The nanobody covered a largely helical surface on a DUF5133 domain-containing protein from Streptomyces, reaching from the target's N-terminal tail across two helical stretches to the loop beyond them. The patch mixed exposed hydrophobic side chains with several arginines. All structures and binding effects described here were computed rather than measured, and may be mistaken.

Target sequence: MVLEPDPNVVRELVHRYDALTAPDVPRADASTRTRLEGIVYTLRVLTGAGDESKALSAARGLVSGRDGGPHSS

Starting nanobody: EVQLVESGGGVVQPGRSLRLSCAASGFTISKSFMHWVRQAPGKGLEWIGNIQPSGLTFYNPSLKSLVTISRDDSTNTLYLQMNSLRAEDTAIYYCARFGYDRDSSGSSDRLTSYWGKGTLVTVSS

Numbering is sequential along each chain, not by an antibody scheme. In the starting model, the binder's framework lay against target Met1, Val2, Leu3 and Val9, while its CDRs followed the helix carrying target Gly38, Tyr41, Thr42 and Arg44. Each edit was made to the current lead, the best-ranked binder up to that point.

## Step 1: CDR1 position 33

The edit p.Phe33Thr left predicted affinity about the same. Phenylalanine had covered target Gly38 and Tyr41, whereas the smaller threonine reached only Tyr41. Elsewhere, binder Phe58 left target Arg16 and binder Asp109 lost its salt bridge to target Arg44, with no evident net cost.

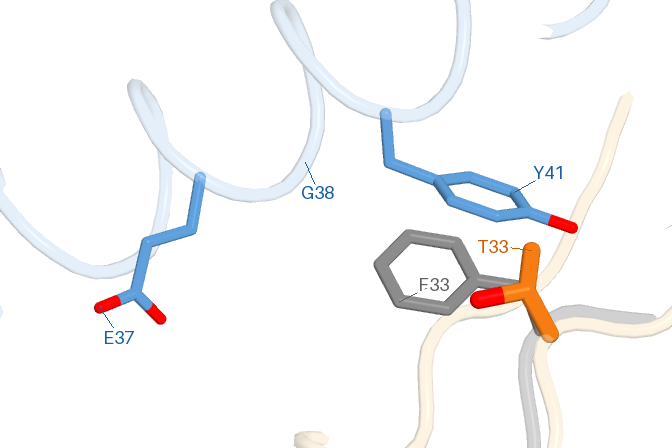
The p.Phe33Thr edit, with the old side chain gray, the new one orange, and target Glu37, Gly38 and Tyr41 blue. Each close-up shows one of several predicted models, with close polar atoms joined by dashes; the text goes by what most predictions agree on, which may be fewer bonds.

## Step 2: CDR3 position 100

With p.Tyr100Val, the design ranked level with the start. Tyrosine had rested against target Arg44 and hydrogen-bonded to the backbone of Arg44 and Ala49. Valine kept only the packing, while binder Leu111 settled onto target Val45, so those hydrogen bonds looked dispensable.

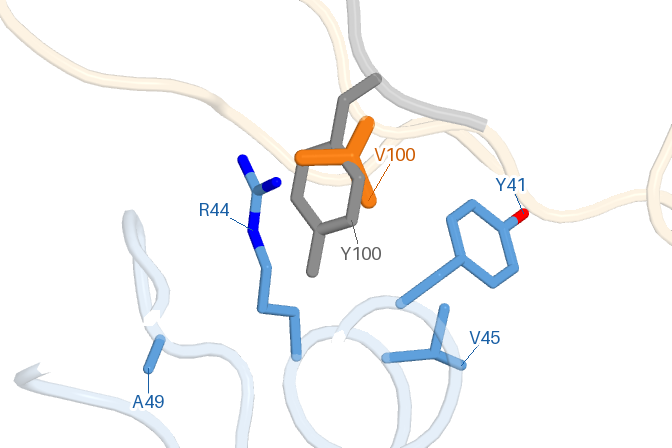
The p.Tyr100Val edit beside target Tyr41, Arg44, Val45 and Ala49.

## Step 3: CDR3 position 111

Predicted binding was essentially unchanged by p.Leu111Met. The flexible methionine lay against target Val45, which leucine had only grazed, but binder Asp109 lost its salt bridge to target Arg44. The two effects may have cancelled.

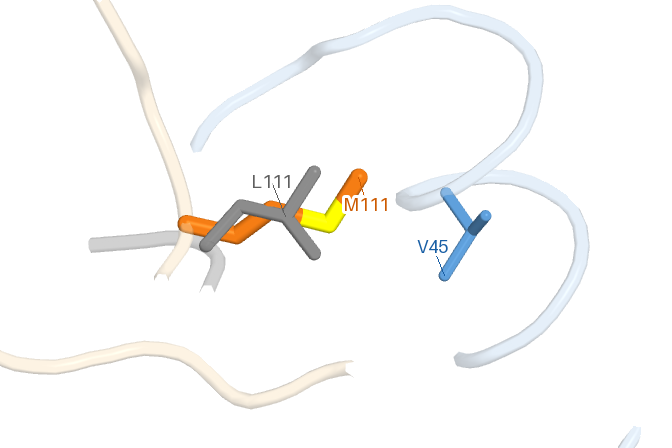
The p.Leu111Met edit beside target Val45.

## Step 4: CDR3 position 100

By the score, p.Tyr100His was comparable to the start. Histidine preserved a ring against target Arg44 but dropped tyrosine's hydrogen bonds to the target backbone, again without an apparent penalty.

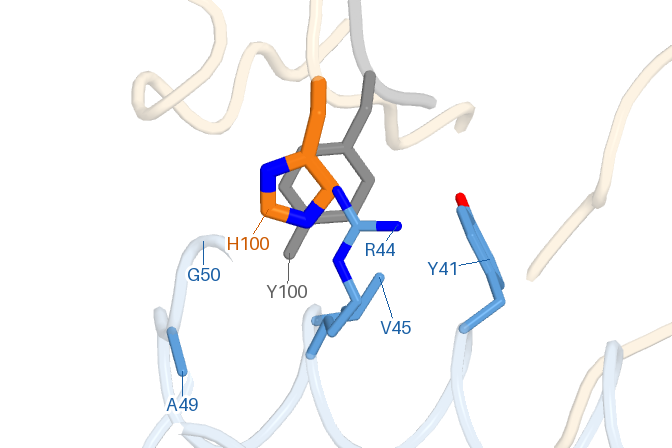
The p.Tyr100His edit with target Tyr41, Arg44, Val45, Ala49 and Gly50.

## Step 5: CDR3 position 100

The p.Tyr100Ile variant also ranked about the same, leaving the start as the current lead. Isoleucine gave up tyrosine's hydrogen bonds, touched target Val45 as well as Arg44, and made a backbone hydrogen bond to target Tyr41. That appeared to be an even trade.

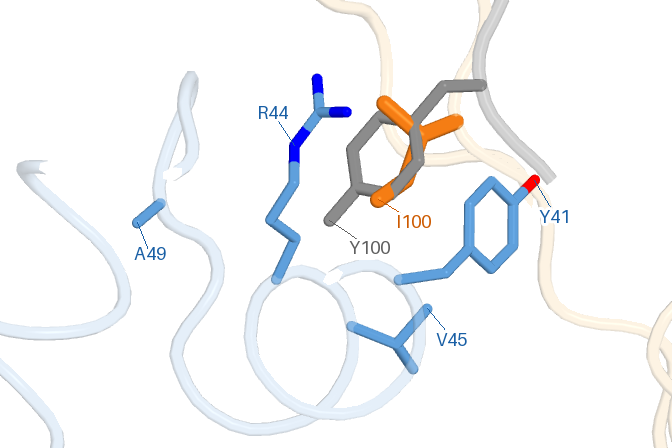
The p.Tyr100Ile edit near target Tyr41, Arg44, Val45 and Ala49.

## Step 6: CDR3 position 100

The edit p.Tyr100Phe was predicted to strengthen binding and became part of the current lead. Without its hydroxyl, the ring lost the hydrogen bonds but nestled against target Tyr41, Arg44 and Val45 together. Tyrosine, valine, histidine and isoleucine had each packed against only part of that patch, so broader nonpolar coverage was a plausible explanation.

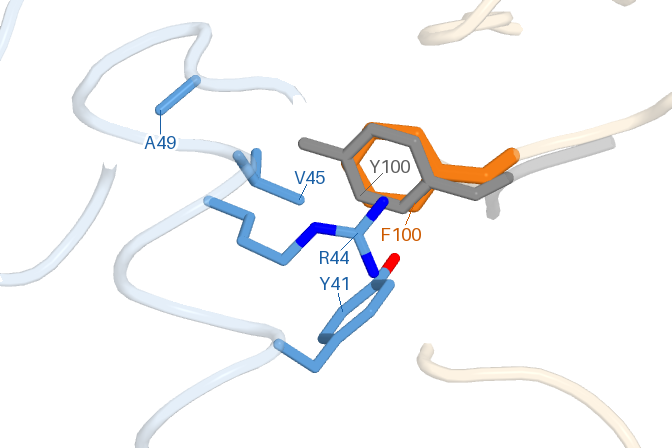
The p.Tyr100Phe edit with target Tyr41, Arg44, Val45 and Ala49.

## Step 7: CDR2 position 52

Predicted affinity was higher with p.Gln52Met, which was carried forward alongside Phe100. Glutamine had merely brushed target Thr34 and Gly38. Methionine settled against both and against Glu37, although binder Phe58 lost touch with target Leu13. The benefit may have come less from the added contacts than from removing a polar amide with no partner on the target.

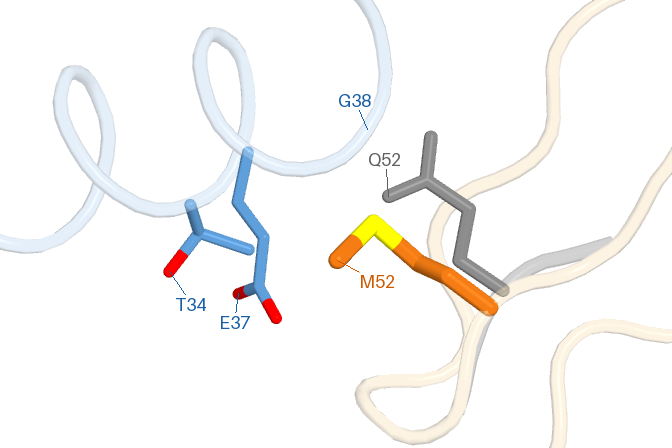
The p.Gln52Met edit beside target Thr34, Glu37 and Gly38.

## Step 8: CDR2 position 50

The p.Asn50Tyr variant ranked far worse than the current lead. Tyrosine retained asparagine's hydrogen bond to target Thr42, added one to the Gly38 backbone, and pressed against Tyr41 and Thr42.

Contacts shifted widely: binder Trp47 left target Leu3, binder Met52 left target Thr34, and the framework backbone formed hydrogen bonds with target Glu4. The large ring probably forced a poorer overall fit despite its extra interactions.

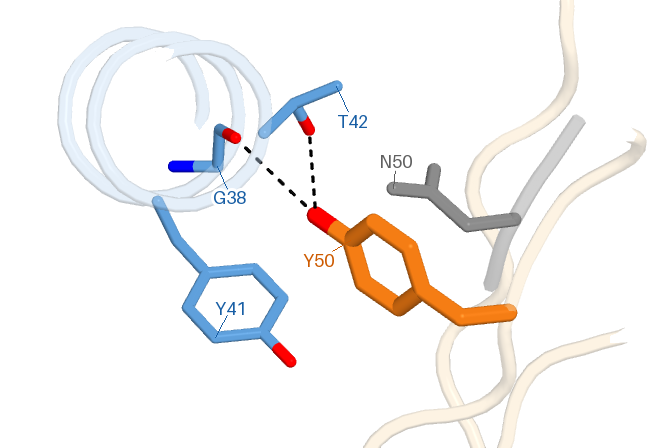
The p.Asn50Tyr edit with target Gly38, Tyr41 and Thr42.

## Step 9: CDR2 position 58

Binding was predicted to weaken with p.Phe58Tyr. Phenylalanine had contacted target Arg16, Arg35, Gly38 and Ile39. Tyrosine kept the last two, exchanged Arg16 for Leu13, and hydrogen-bonded to the Arg35 backbone. Accommodating a hydroxyl on a rigid ring may have cost more than that bond returned.

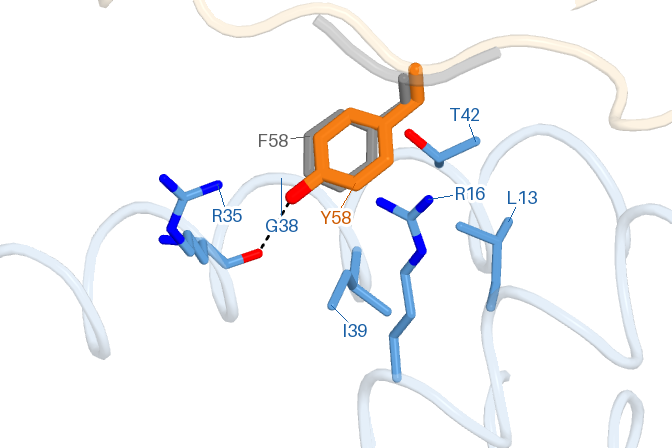
The p.Phe58Tyr edit among target Leu13, Arg16, Arg35, Gly38, Ile39 and Thr42.

## Step 10: CDR2 position 52

The edit p.Met52Ser made no appreciable difference to the ranking, and methionine stayed. Serine had no lasting contact with the target, which suggested that methionine's packing against target Thr34, Glu37 and Gly38 was worth little in itself.

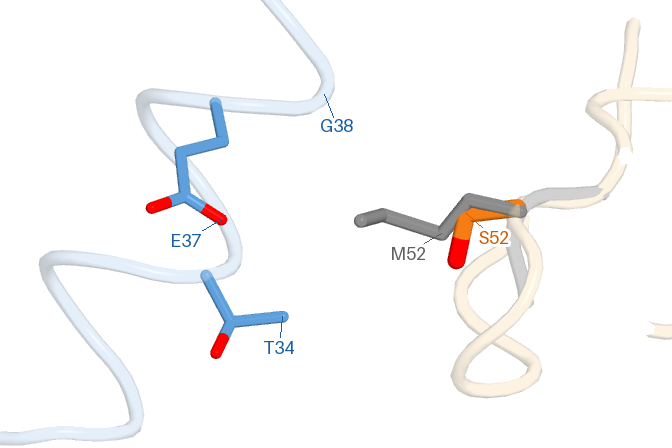
The p.Met52Ser edit near target Thr34, Glu37 and Gly38.

## Step 11: CDR3 position 98

Predicted affinity was lower after p.Phe98Gly. Phenylalanine had bridged target Leu3 and Val45 and made a backbone hydrogen bond to target Tyr41. Glycine maintained none of this, probably leaving a hydrophobic gap and a floppier loop.

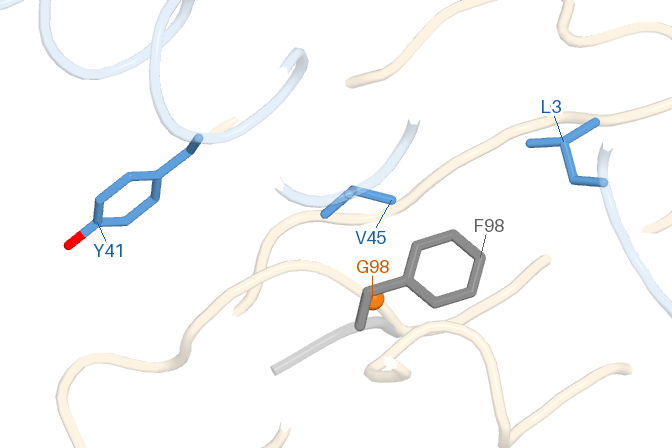
The p.Phe98Gly edit with target Leu3, Tyr41 and Val45.

## Step 12: CDR3 position 109

The charge reversal p.Asp109Lys was inferior by the score. Aspartate had formed a salt bridge with target Arg44, while lysine found no stable partner, and binder Met52 also came off target Glu37. Since the bridge had vanished harmlessly in steps 1 and 3, introducing positive charge toward the arginine may have mattered more than losing the pair.

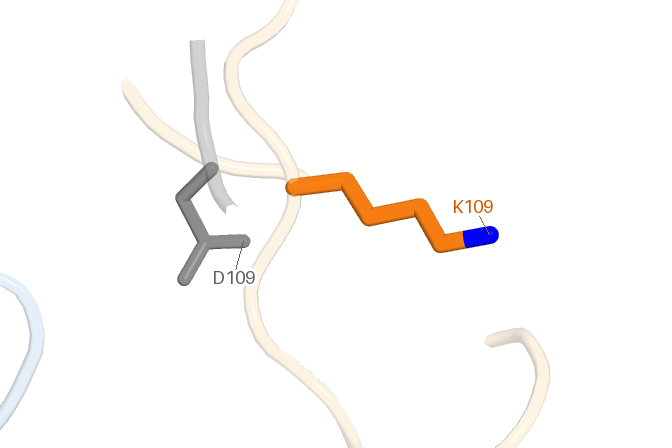
The p.Asp109Lys edit, with the old binder overlaid on the new pose and no target residue near enough to draw.

## Step 13: CDR1 position 33

The edit p.Phe33Pro was predicted to boost binding and joined Met52 and Phe100 in the current lead. Proline kept the contact with target Tyr41 and gave up Gly38. Binder His35 and Met52 now also closed onto Tyr41, the latter leaving target Thr34 and Glu37. Threonine had brought no gain in the starting background, so this regrouping seemed a likelier cause than smaller size alone.

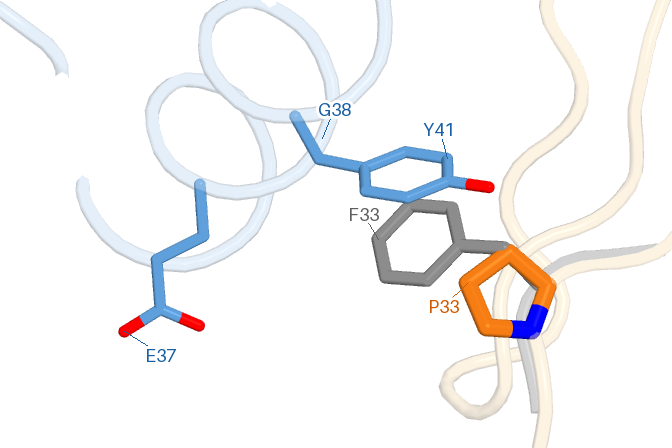
The p.Phe33Pro edit beside target Glu37, Gly38 and Tyr41.

## Step 14: CDR3 position 98

Repeated with Pro33 present, p.Phe98Gly ranked far worse. The contacts with target Leu3 and Val45 and the hydrogen bond to Tyr41 disappeared again, leaving only a glancing touch on Tyr41. Binder Phe100 also lost target Val45, and binder Asp109 lost target Gly50. Binder Leu111 reached Val45 but apparently could not replace the ring.

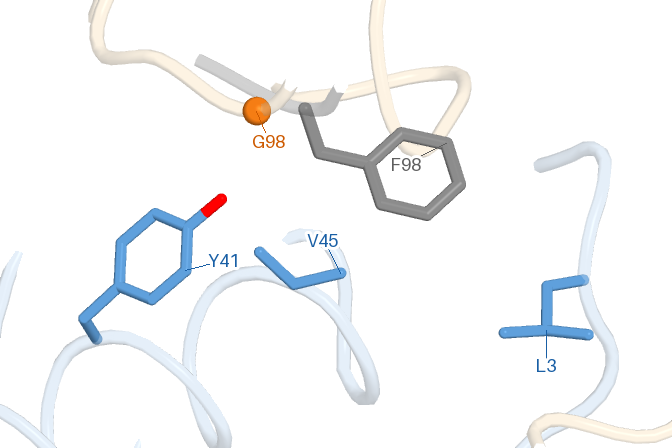
The p.Phe98Gly edit near target Leu3, Tyr41 and Val45.

## Step 15: CDR2 position 58

Predicted affinity held steady with p.Phe58Gln, which was not kept. Phenylalanine had lain against target Gly38 and Ile39. Glutamine still touched Gly38 and hydrogen-bonded to both backbones and to target Thr42. A flexible polar side chain could perhaps satisfy this site more easily than the rigid tyrosine had.

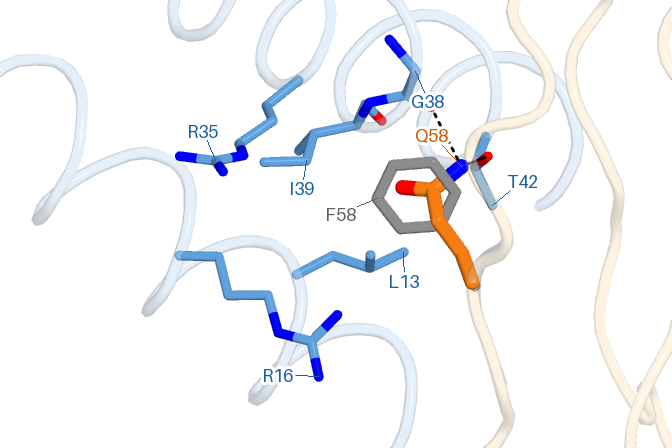
The p.Phe58Gln edit among target Leu13, Arg16, Arg35, Gly38, Ile39 and Thr42.

## Step 16: CDR3 position 112

The p.Thr112Val variant roughly tied with the current lead and was set aside. Neither of these similarly shaped side chains consistently touched the target, so exchanging a hydroxyl for a methyl presumably had little to act on.

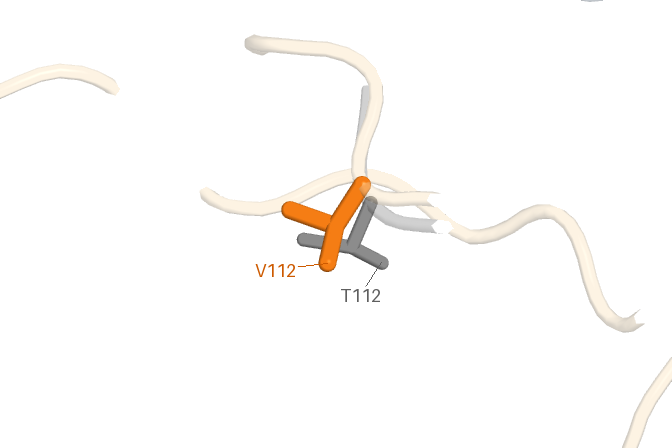
The p.Thr112Val edit, with no target residue close enough to show.

## Step 17: CDR2 position 52

The edit p.Met52Trp was predicted to diminish binding sharply. Tryptophan kept methionine's contacts with target Gly38 and Tyr41 and added Glu37, so lost contacts did not explain the drop. Its rigid indole may have been too bulky to sit comfortably against the helix.

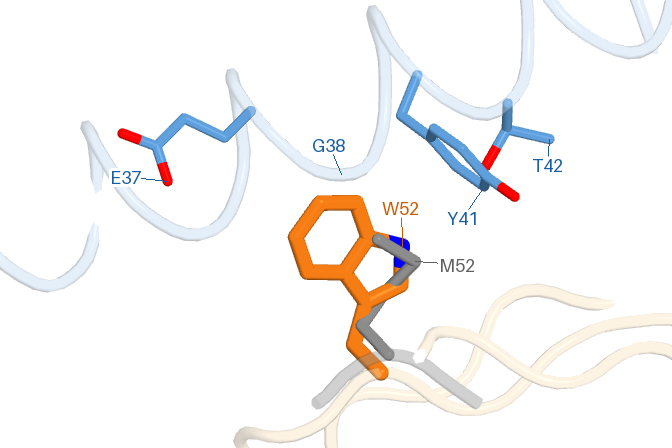
The p.Met52Trp edit with target Glu37, Gly38, Tyr41 and Thr42.

## Step 18: CDR2 position 52

With p.Met52Tyr, predicted affinity was much lower. Like tryptophan, tyrosine added target Glu37 to the Gly38 and Tyr41 contacts, and here binder Leu56 lost target Thr34. A second aromatic faring so poorly supported the idea of limited room.

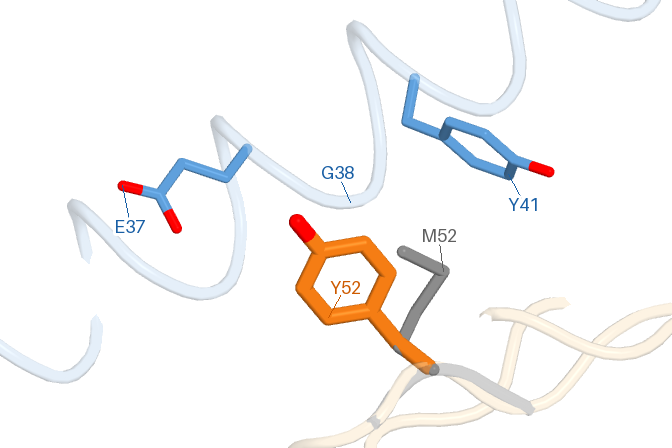
The p.Met52Tyr edit beside target Glu37, Gly38 and Tyr41.

## Step 19: CDR2 position 52

The p.Met52Leu variant ranked on a par with the current lead, so methionine remained. Leucine covered the same target residues, Gly38 and Tyr41, while binder Phe58 regained target Leu13 and binder Val37 lost target Leu3. A nonpolar side chain of similar size seemed interchangeable here.

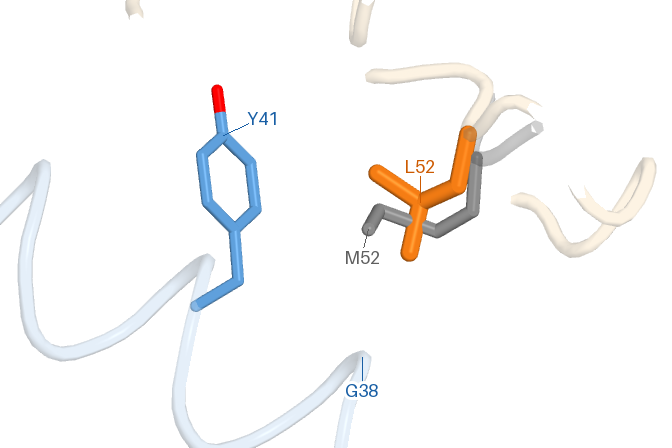
The p.Met52Leu edit near target Gly38 and Tyr41.

## The best design and what the predictions favored

The best design came from step 13. It carried p.Phe33Pro/p.Gln52Met/p.Tyr100Phe, ranked far better than the start, and had a confidently predicted interface.

Final nanobody: EVQLVESGGGVVQPGRSLRLSCAASGFTISKSPMHWVRQAPGKGLEWIGNIMPSGLTFYNPSLKSLVTISRDDSTNTLYLQMNSLRAEDTAIYYCARFGFDRDSSGSSDRLTSYWGKGTLVTVSS

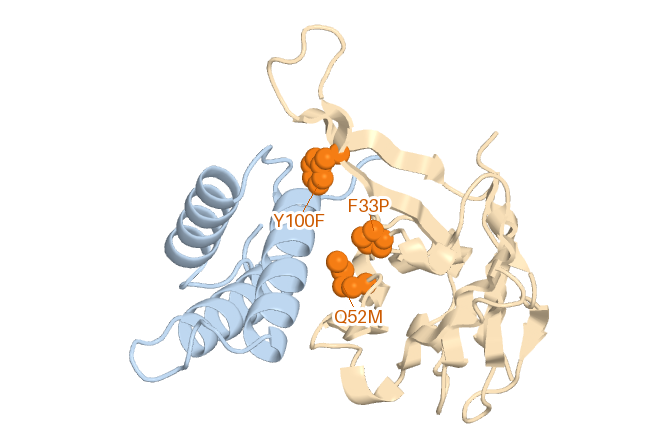
The final complex, with the target pale blue, the binder pale orange, and the side chains changed by p.Phe33Pro/p.Gln52Met/p.Tyr100Phe as orange spheres.

The predictions favored close, mostly nonpolar packing around target Tyr41 and Val45. Binder Pro33, His35, Met52 and Phe100 gathered around Tyr41, while Phe98 tied Val45 to target Leu3. Framework Leu45 and Trp47 covered the target's hydrophobic N-terminal tail, although no edit tested them.

Among polar positions, the models preferred the compact binder Asn50 facing target Thr42 and the acidic Asp109 facing target Arg44. Binder position 52 accepted methionine, leucine or serine, and position 58 accepted phenylalanine or glutamine.

The choices to avoid, on these predictions, were tyrosine at binder position 50 or 58, large aromatics at 52, glycine at 98 and lysine at 109. Extra contacts and hydrogen bonds were an unreliable guide, and side chains that fitted the space along the helix appeared to matter more.